Q: How does a binder cover a helical surface where hydrophobic side chains lie between acidic residues at one end and arginines at the other? That is the problem posed by this site on a DUF465 domain-containing protein from Azospirillaceae.

The target sequence is: MSDKLRHVVERFPDLEEMIKQHSADNRFFRSLCEDYGEAVEILRGWEASNSGRRSKRTAACRALIADLEQEILLELQSRIDGV

The starting minibinder, 94 residues long, is: NKTPEEKLLEEFPGEGTENDTPEEKLLRAAKNYYKDKIMFVSGAALGLRIILRTYGDILPEEVREKIKEAIDILNAMRDEFQAKVDEIDALLAQ

Backbone model:
């Protein structure tokens, strides 16, 4: 459970308490953080692969991770703003 | 003209050692094949979960339920591939 936030906290260590608090309070945000962690694990799997599809798969996964990071930051900003 | 075994070894080279037997090299290549499939179905399931989170409130109930069913199928496929990886690991440990 808390292990599913590990990747988000590692990515944004200065925001750890806010991430933990918002994840506990908000199912949407908790799901978003869990998806981020899974995307990171999938990326690591593709990066370790010797498959000829590695380059395409890692590029797509990095694009997804960037999008999820932006969503996470927007959710945390909304919490700061009280929305 | 390559055999299925030669194609598997070429595409999914294992991380084994030069001391591996031909059978061990093939098992490691098969393991990497199944790990590739695990990553693929995991990515597909992830994409569907993102759709449910992003658009679930505006999707018809029938569509949401079909997406959840697809996720269940993909998770079951992942479990089957993982069982193959575990079986290969057991064989390599002998």

A: It has to bury nonpolar surface while leaving charged groups with either water or a partner. This binder approaches mainly through its second helix. All the structures and binding outcomes discussed here are computed, and none is measured.

Q: What happens with M to L at position 39?

A: Binder M39, on helix 2, rests against target G45 and W46. Predicted binding is improved, and this variant becomes the baseline, the design on which further substitutions are made and judged. Leucine keeps the same partners, while binder R53 gains a hydrogen bond to target S31. The branched, less flexible side chain may fill this spot at a lower cost in mobility.

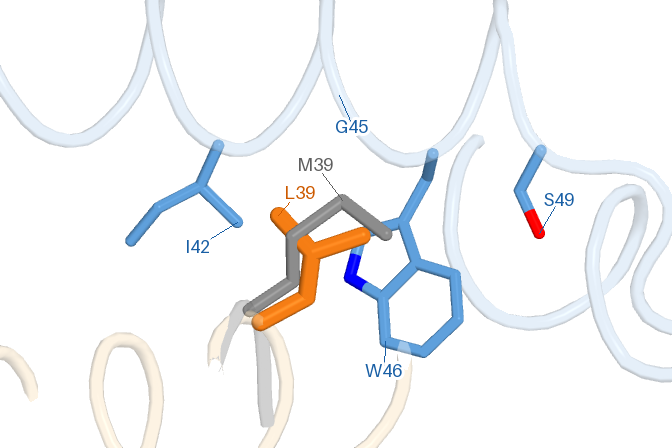
M to L at position 39 beside target I42, G45, W46 and S49, with the old side chain gray, the new one orange and target residues blue. Only one of the repeated predictions is pictured each time, with dashes for its possible hydrogen bonds; the text counts only contacts that most of the models share.

Q: And T to R at position 54?

A: Binder T54, further along helix 2, has no consistent contact with the target. The predicted effect is positive, and R54 is carried forward. It forms salt bridges with target D67 and E71, although the hydrogen bond to target S31 disappears. Arginine probably supplies the reach and charge that threonine lacks for this acidic patch.

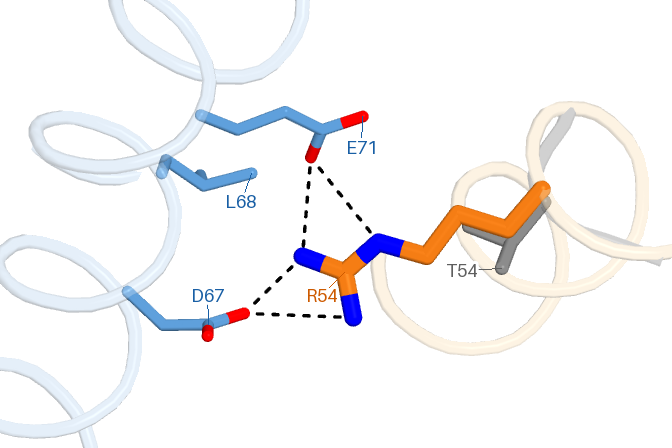
T to R at position 54, with target D67, L68 and E71.

Q: What about L to M at position 39?

A: Binder L39 lies against target G45 and W46. Restoring methionine makes predicted binding weaker, so leucine stays. Methionine touches the same residues, and binder D36 loses a hydrogen bond to target S51. Leucine is thus preferred in both backgrounds, perhaps for a subtle difference in fit.

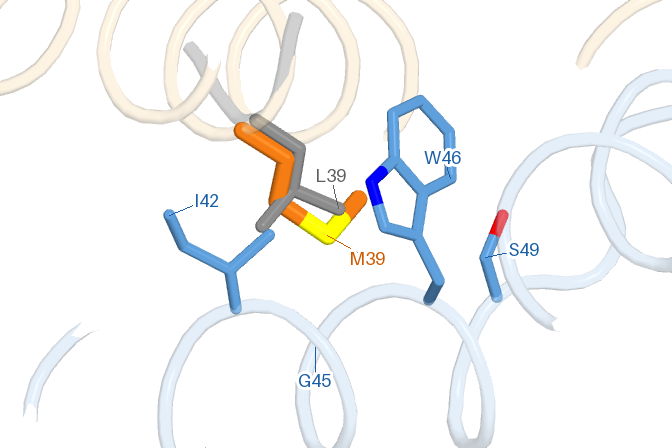
L to M at position 39, with target I42, G45, W46 and S49.

Q: How does K to E at position 37 fare together with F to E at position 40?

A: Both are on helix 2, where K37 has no lasting partner and F40 leans on target R57. The pair is predicted to stabilize the complex and joins the baseline. E37 forms a salt bridge with target R53. E40 pairs with target R53 and R57 while lying against W46 and R53, and binder D36 gains a hydrogen bond to target S49. Matching the arginines with acidic side chains is the likely benefit, though neither substitution can be credited alone.

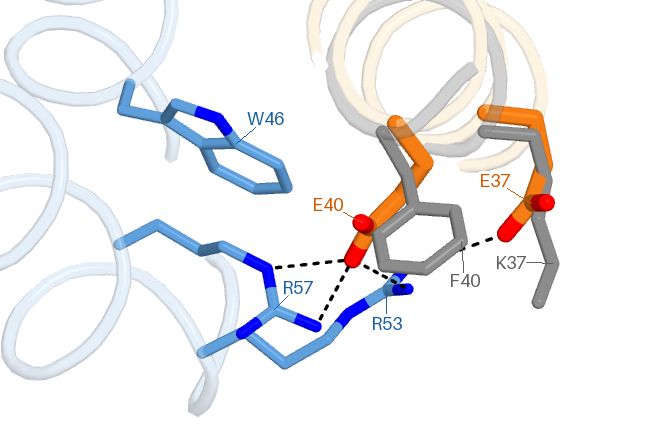
K to E at position 37 and F to E at position 40, with target W46, R53 and R57.

Q: What does I to P at position 50 do?

A: Binder I50, on helix 2, nestles against target D35, L64 and L68. The modelled interface deteriorates, and isoleucine is retained. Proline only grazes target D35 and misses the leucines. It also lacks the backbone amide hydrogen that a helix uses, so both lost packing and helix strain may contribute.

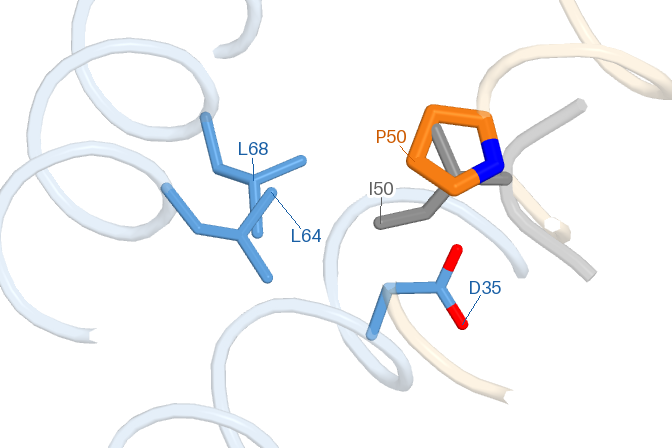
I to P at position 50, with target D35, L64 and L68.

Q: And G to V at position 43?

A: Binder G43, on helix 2, makes only marginal contact with target I42. Predicted binding is essentially unchanged, so the baseline keeps glycine. Valine does settle against I42, but binder L46 loses contact with that residue. Target R53 also loses its salt bridge with binder D36 and its packing with binder E40. The gain and losses may cancel.

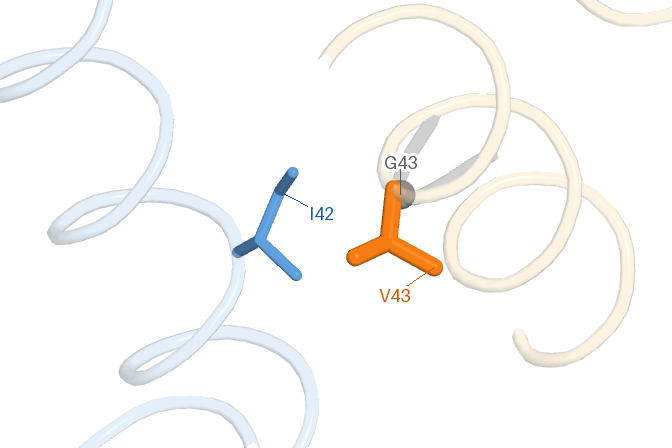
G to V at position 43, with target I42.

Q: What comes of F to V at position 12 with R to P at position 54?

A: Binder F12, in a loop, brushes target R53, while binder R54 pairs with target D67 and E71. Predicted binding is reduced, and neither substitution is kept. V12 has no persistent contact, and P54 just reaches target F28. Losing the salt bridges and placing proline in a helix are plausible causes, but a contribution from position 12 cannot be excluded.

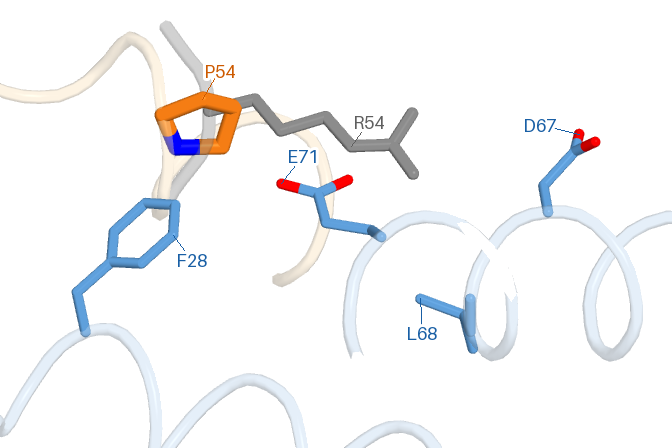
R to P at position 54, with target F28, D67, L68 and E71.

Q: What about P to T at position 13?

A: Binder P13, in the same loop, makes a backbone hydrogen bond with target N50. The predicted effect is about neutral, and the baseline stands. Threonine has no stable contact with the target, which suggests that this hydrogen bond contributes little.

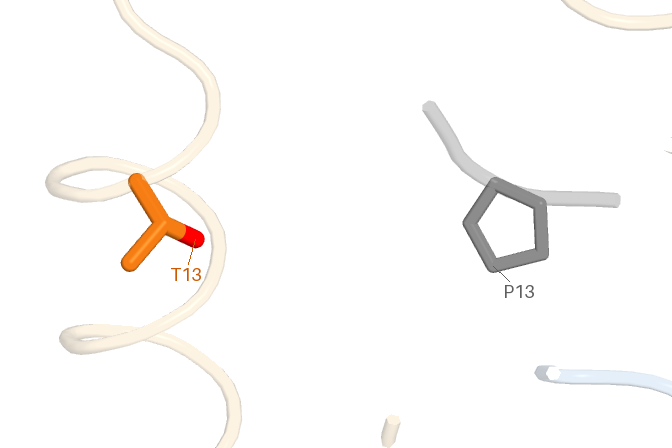
P to T at position 13, with the old binder overlaid on the new pose and no target residue near enough to draw.

Q: How about F to Y at position 81?

A: Binder F81 is on helix 3 and does not engage the target. Predicted binding stays about the same, and phenylalanine remains. Tyrosine finds no target partner either, so its added hydroxyl presumably has nothing to offer the interface.

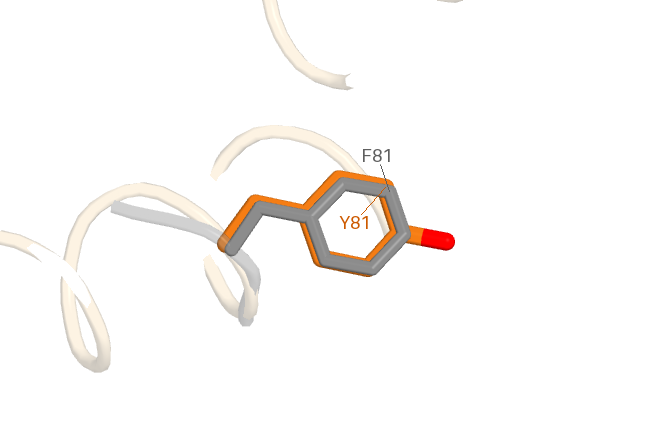
F to Y at position 81, with no target residue close enough to show.

Q: What follows from E to R at position 15 plus S to Q at position 42?

A: Binder E15, in the loop, skims target N50, and S42, on helix 2, sits against target I42. The modelled interface is neither better nor worse, so the pair is set aside. R15 has no regular partner, Q42 still meets target I42, and binder D36 loses its salt bridge with target R53. Neither new side chain appears to add a useful interaction.

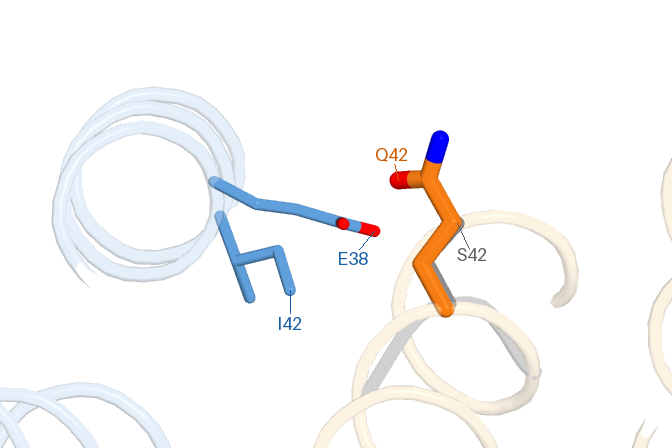
S to Q at position 42, with target E38 and I42.

Q: And R to T at position 49?

A: Binder R49, on helix 2, forms salt bridges with target D35 and E38. Predicted binding is roughly unchanged, and the baseline keeps arginine. Threonine gives up those bridges and only brushes D35. They may be worth little overall, since pairing charges also costs them favorable contact with water.

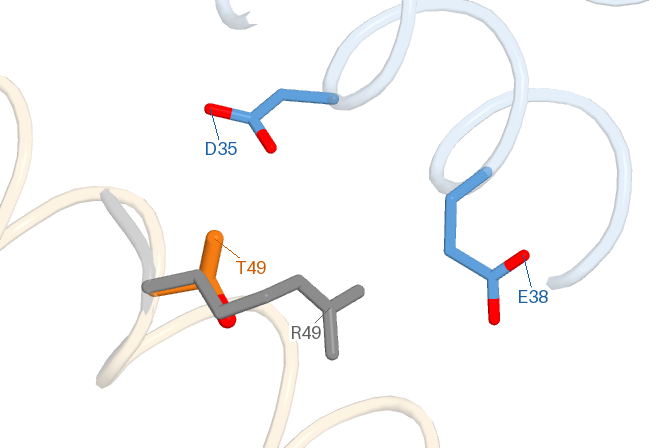
R to T at position 49, with target D35 and E38.

Q: What happens with G to P at position 14 and G to N at position 16?

A: Neither of these binder loop glycines holds on to the target. The predicted effect is negligible, and both glycines stay. The new residues also lack target partners. Binder E15 comes to rest on target N50, while target R53 loses its salt bridge with binder D36 and its packing with binder E40. These shifts seem either minor or mutually offsetting.

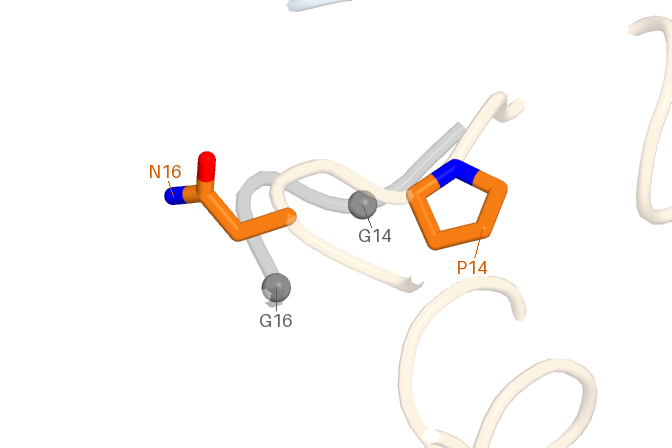
G to P at position 14 and G to N at position 16, with no target residue within drawing range.

Q: What does L to W at position 46 do?

A: Binder L46 sits on helix 2 at the middle of the interface, among target D35, E38, A39, I42 and L64. Predicted binding is much weaker, so leucine is retained. Tryptophan keeps those neighbors except E38 and hydrogen bonds to the backbone of target D35, while binder E15 gains contact with target N50. However, binder I50 comes away from target L64 and L68. The ring is probably too bulky for this space and disrupts the packing next to it.

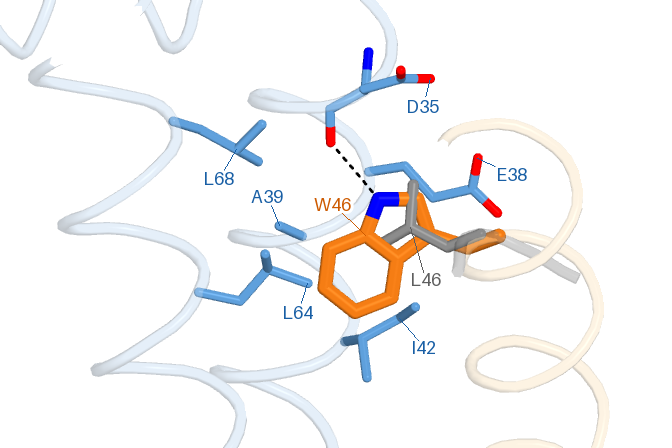
L to W at position 46, with target D35, E38, A39, I42, L64 and L68.

Q: How does L to K at position 39 fare with E to Q at position 40?

A: In the baseline, binder L39 covers target I42, G45 and W46. E40 lies against target W46 and R53 and forms salt bridges with R53 and R57. The variant is predicted to destabilize the complex and is not adopted. K39 keeps G45 and W46 but loses I42. Q40 keeps its packing but exchanges the salt bridges for a hydrogen bond to R57. Binder D36 also lets go of target S49, and binder L46 of target I42. Poorer hydrophobic cover and poorer charge matching could each be responsible.

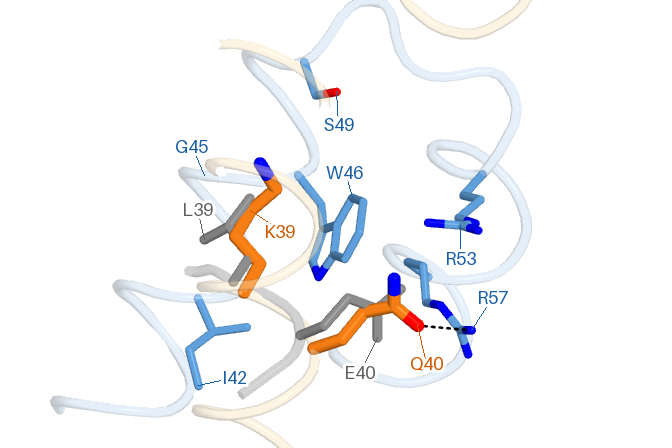
L to K at position 39 and E to Q at position 40, with target I42, G45, W46, S49, R53 and R57.

Q: What about R to E at position 49?

A: This reverses the charge of the binder residue that pairs with target D35 and E38. Predicted binding shows no clear change, and the baseline holds. Glutamate makes only glancing contact with D35. It may avoid repulsion by turning toward solvent, and, like threonine, it suggests that the salt bridges here are dispensable.

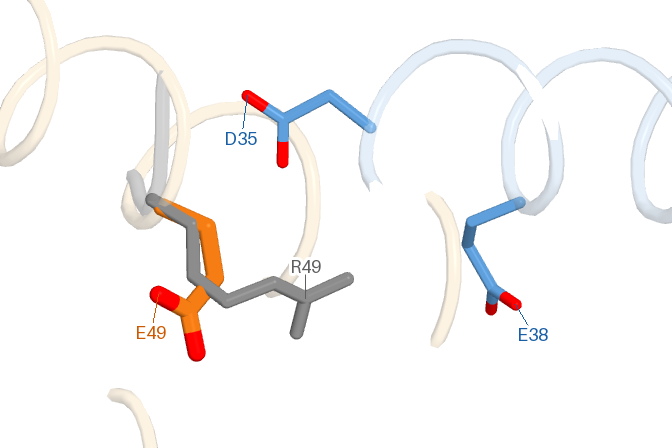
R to E at position 49, with target D35 and E38.

Q: And L to P at position 39 with R to K at position 53?

A: Binder L39 contacts target I42, G45 and W46. Binder R53, on helix 2, lies along target F28, S31 and L32 and forms salt bridges with D35 and E71. The predicted effect is negative, so both original residues stay. P39 loses target I42. K53 keeps F28 and the D35 bridge and hydrogen bonds to S31, but loses L32 and E71. Binder D36 loses its packing with target W46 and its bridge to target R53, and E40 no longer lies against that arginine. Helix strain from proline and the shorter reach of lysine are both plausible, and this variant cannot separate them.

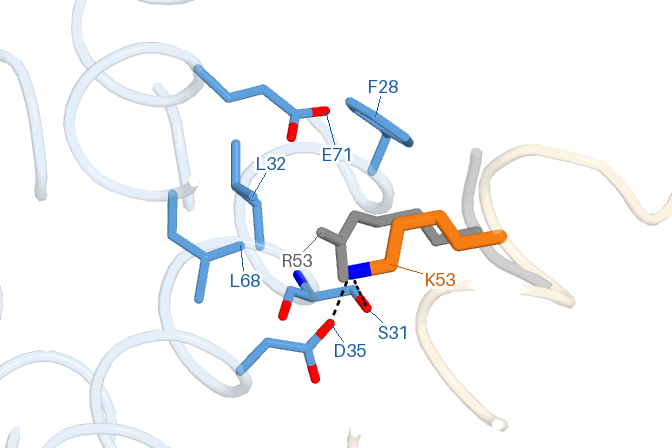
R to K at binder position 53, with target F28, S31, L32, D35, L68 and E71.

Q: What comes of R to K at position 49?

A: Binder R49 bridges to target D35 and E38, and lysine preserves its charge. Predicted binding is about level with the baseline, which keeps arginine. Lysine pairs with E38 alone. With positive, neutral and negative side chains faring alike, this position appears tolerant.

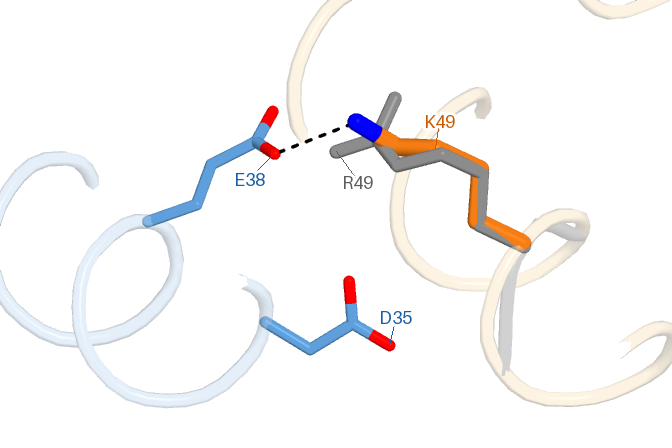
R to K at position 49, with target D35 and E38.

Q: How about P to G at position 13?

A: Binder P13 has its backbone hydrogen bond with target N50. The predicted effect is again about neutral, and proline stays. Glycine makes no lasting target contact, which supports the inference that this loop contact matters little.

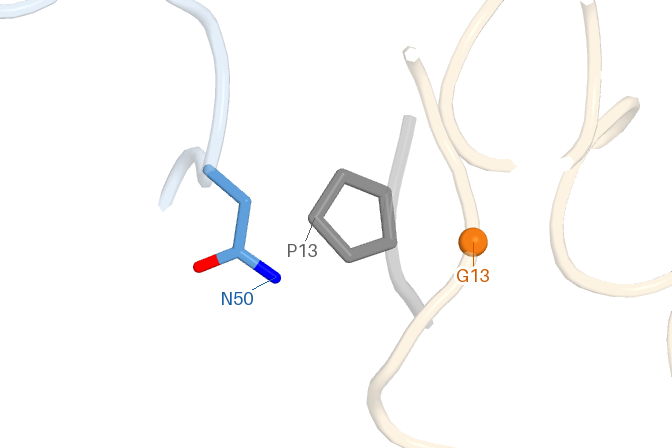
P to G at position 13, with target N50.

Q: Which design comes out best overall?

A: It is the one combining M to L at position 39, T to R at position 54, K to E at position 37 and F to E at position 40. Its predicted binding is far stronger than that of the starting design, and its interface is modelled with confidence.

Its sequence is: NKTPEEKLLEEFPGEGTENDTPEEKLLRAAKNYYKDEILEVSGAALGLRIILRRYGDILPEEVREKIKEAIDILNAMRDEFQAKVDEIDALLAQ

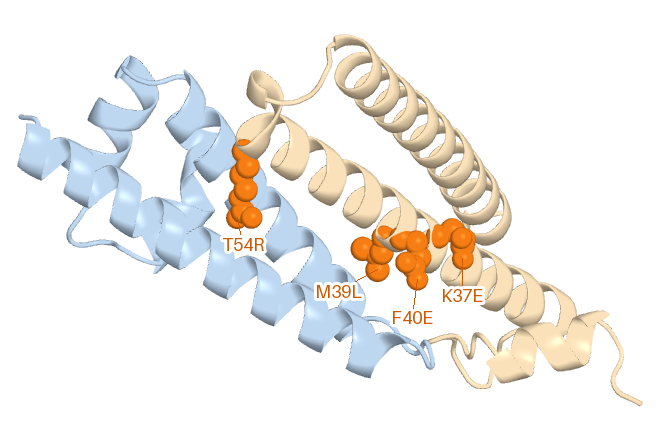
The whole final complex, with the target pale blue, the binder pale orange and the side chains that differ from the start as orange spheres.

Q: So what does this target want from a binder?

A: The predictions favor a helix with an acidic end, a hydrophobic middle and a basic end. Glutamates at binder positions 37 and 40, supported as a pair, face target R53 and R57. In the middle, moderately sized aliphatic side chains are favored: L39 against target I42, G45 and W46, L46 against A39, I42 and L64, and I50 against L64 and L68. At the basic end, binder R54 reaches target D67 and E71. Binder R53 pairs with target D35 and E71, although its own contribution is not isolated.

The predictions argue against proline in the binding helix, against combining lysine at 39 with loss of the charge at 40, and most strongly against tryptophan at 46. The substitutions at binder positions 13 to 16, 42, 43, 49 and 81 make little predicted difference, so a contact seen in a model, even a salt bridge, need not be one that carries the interface.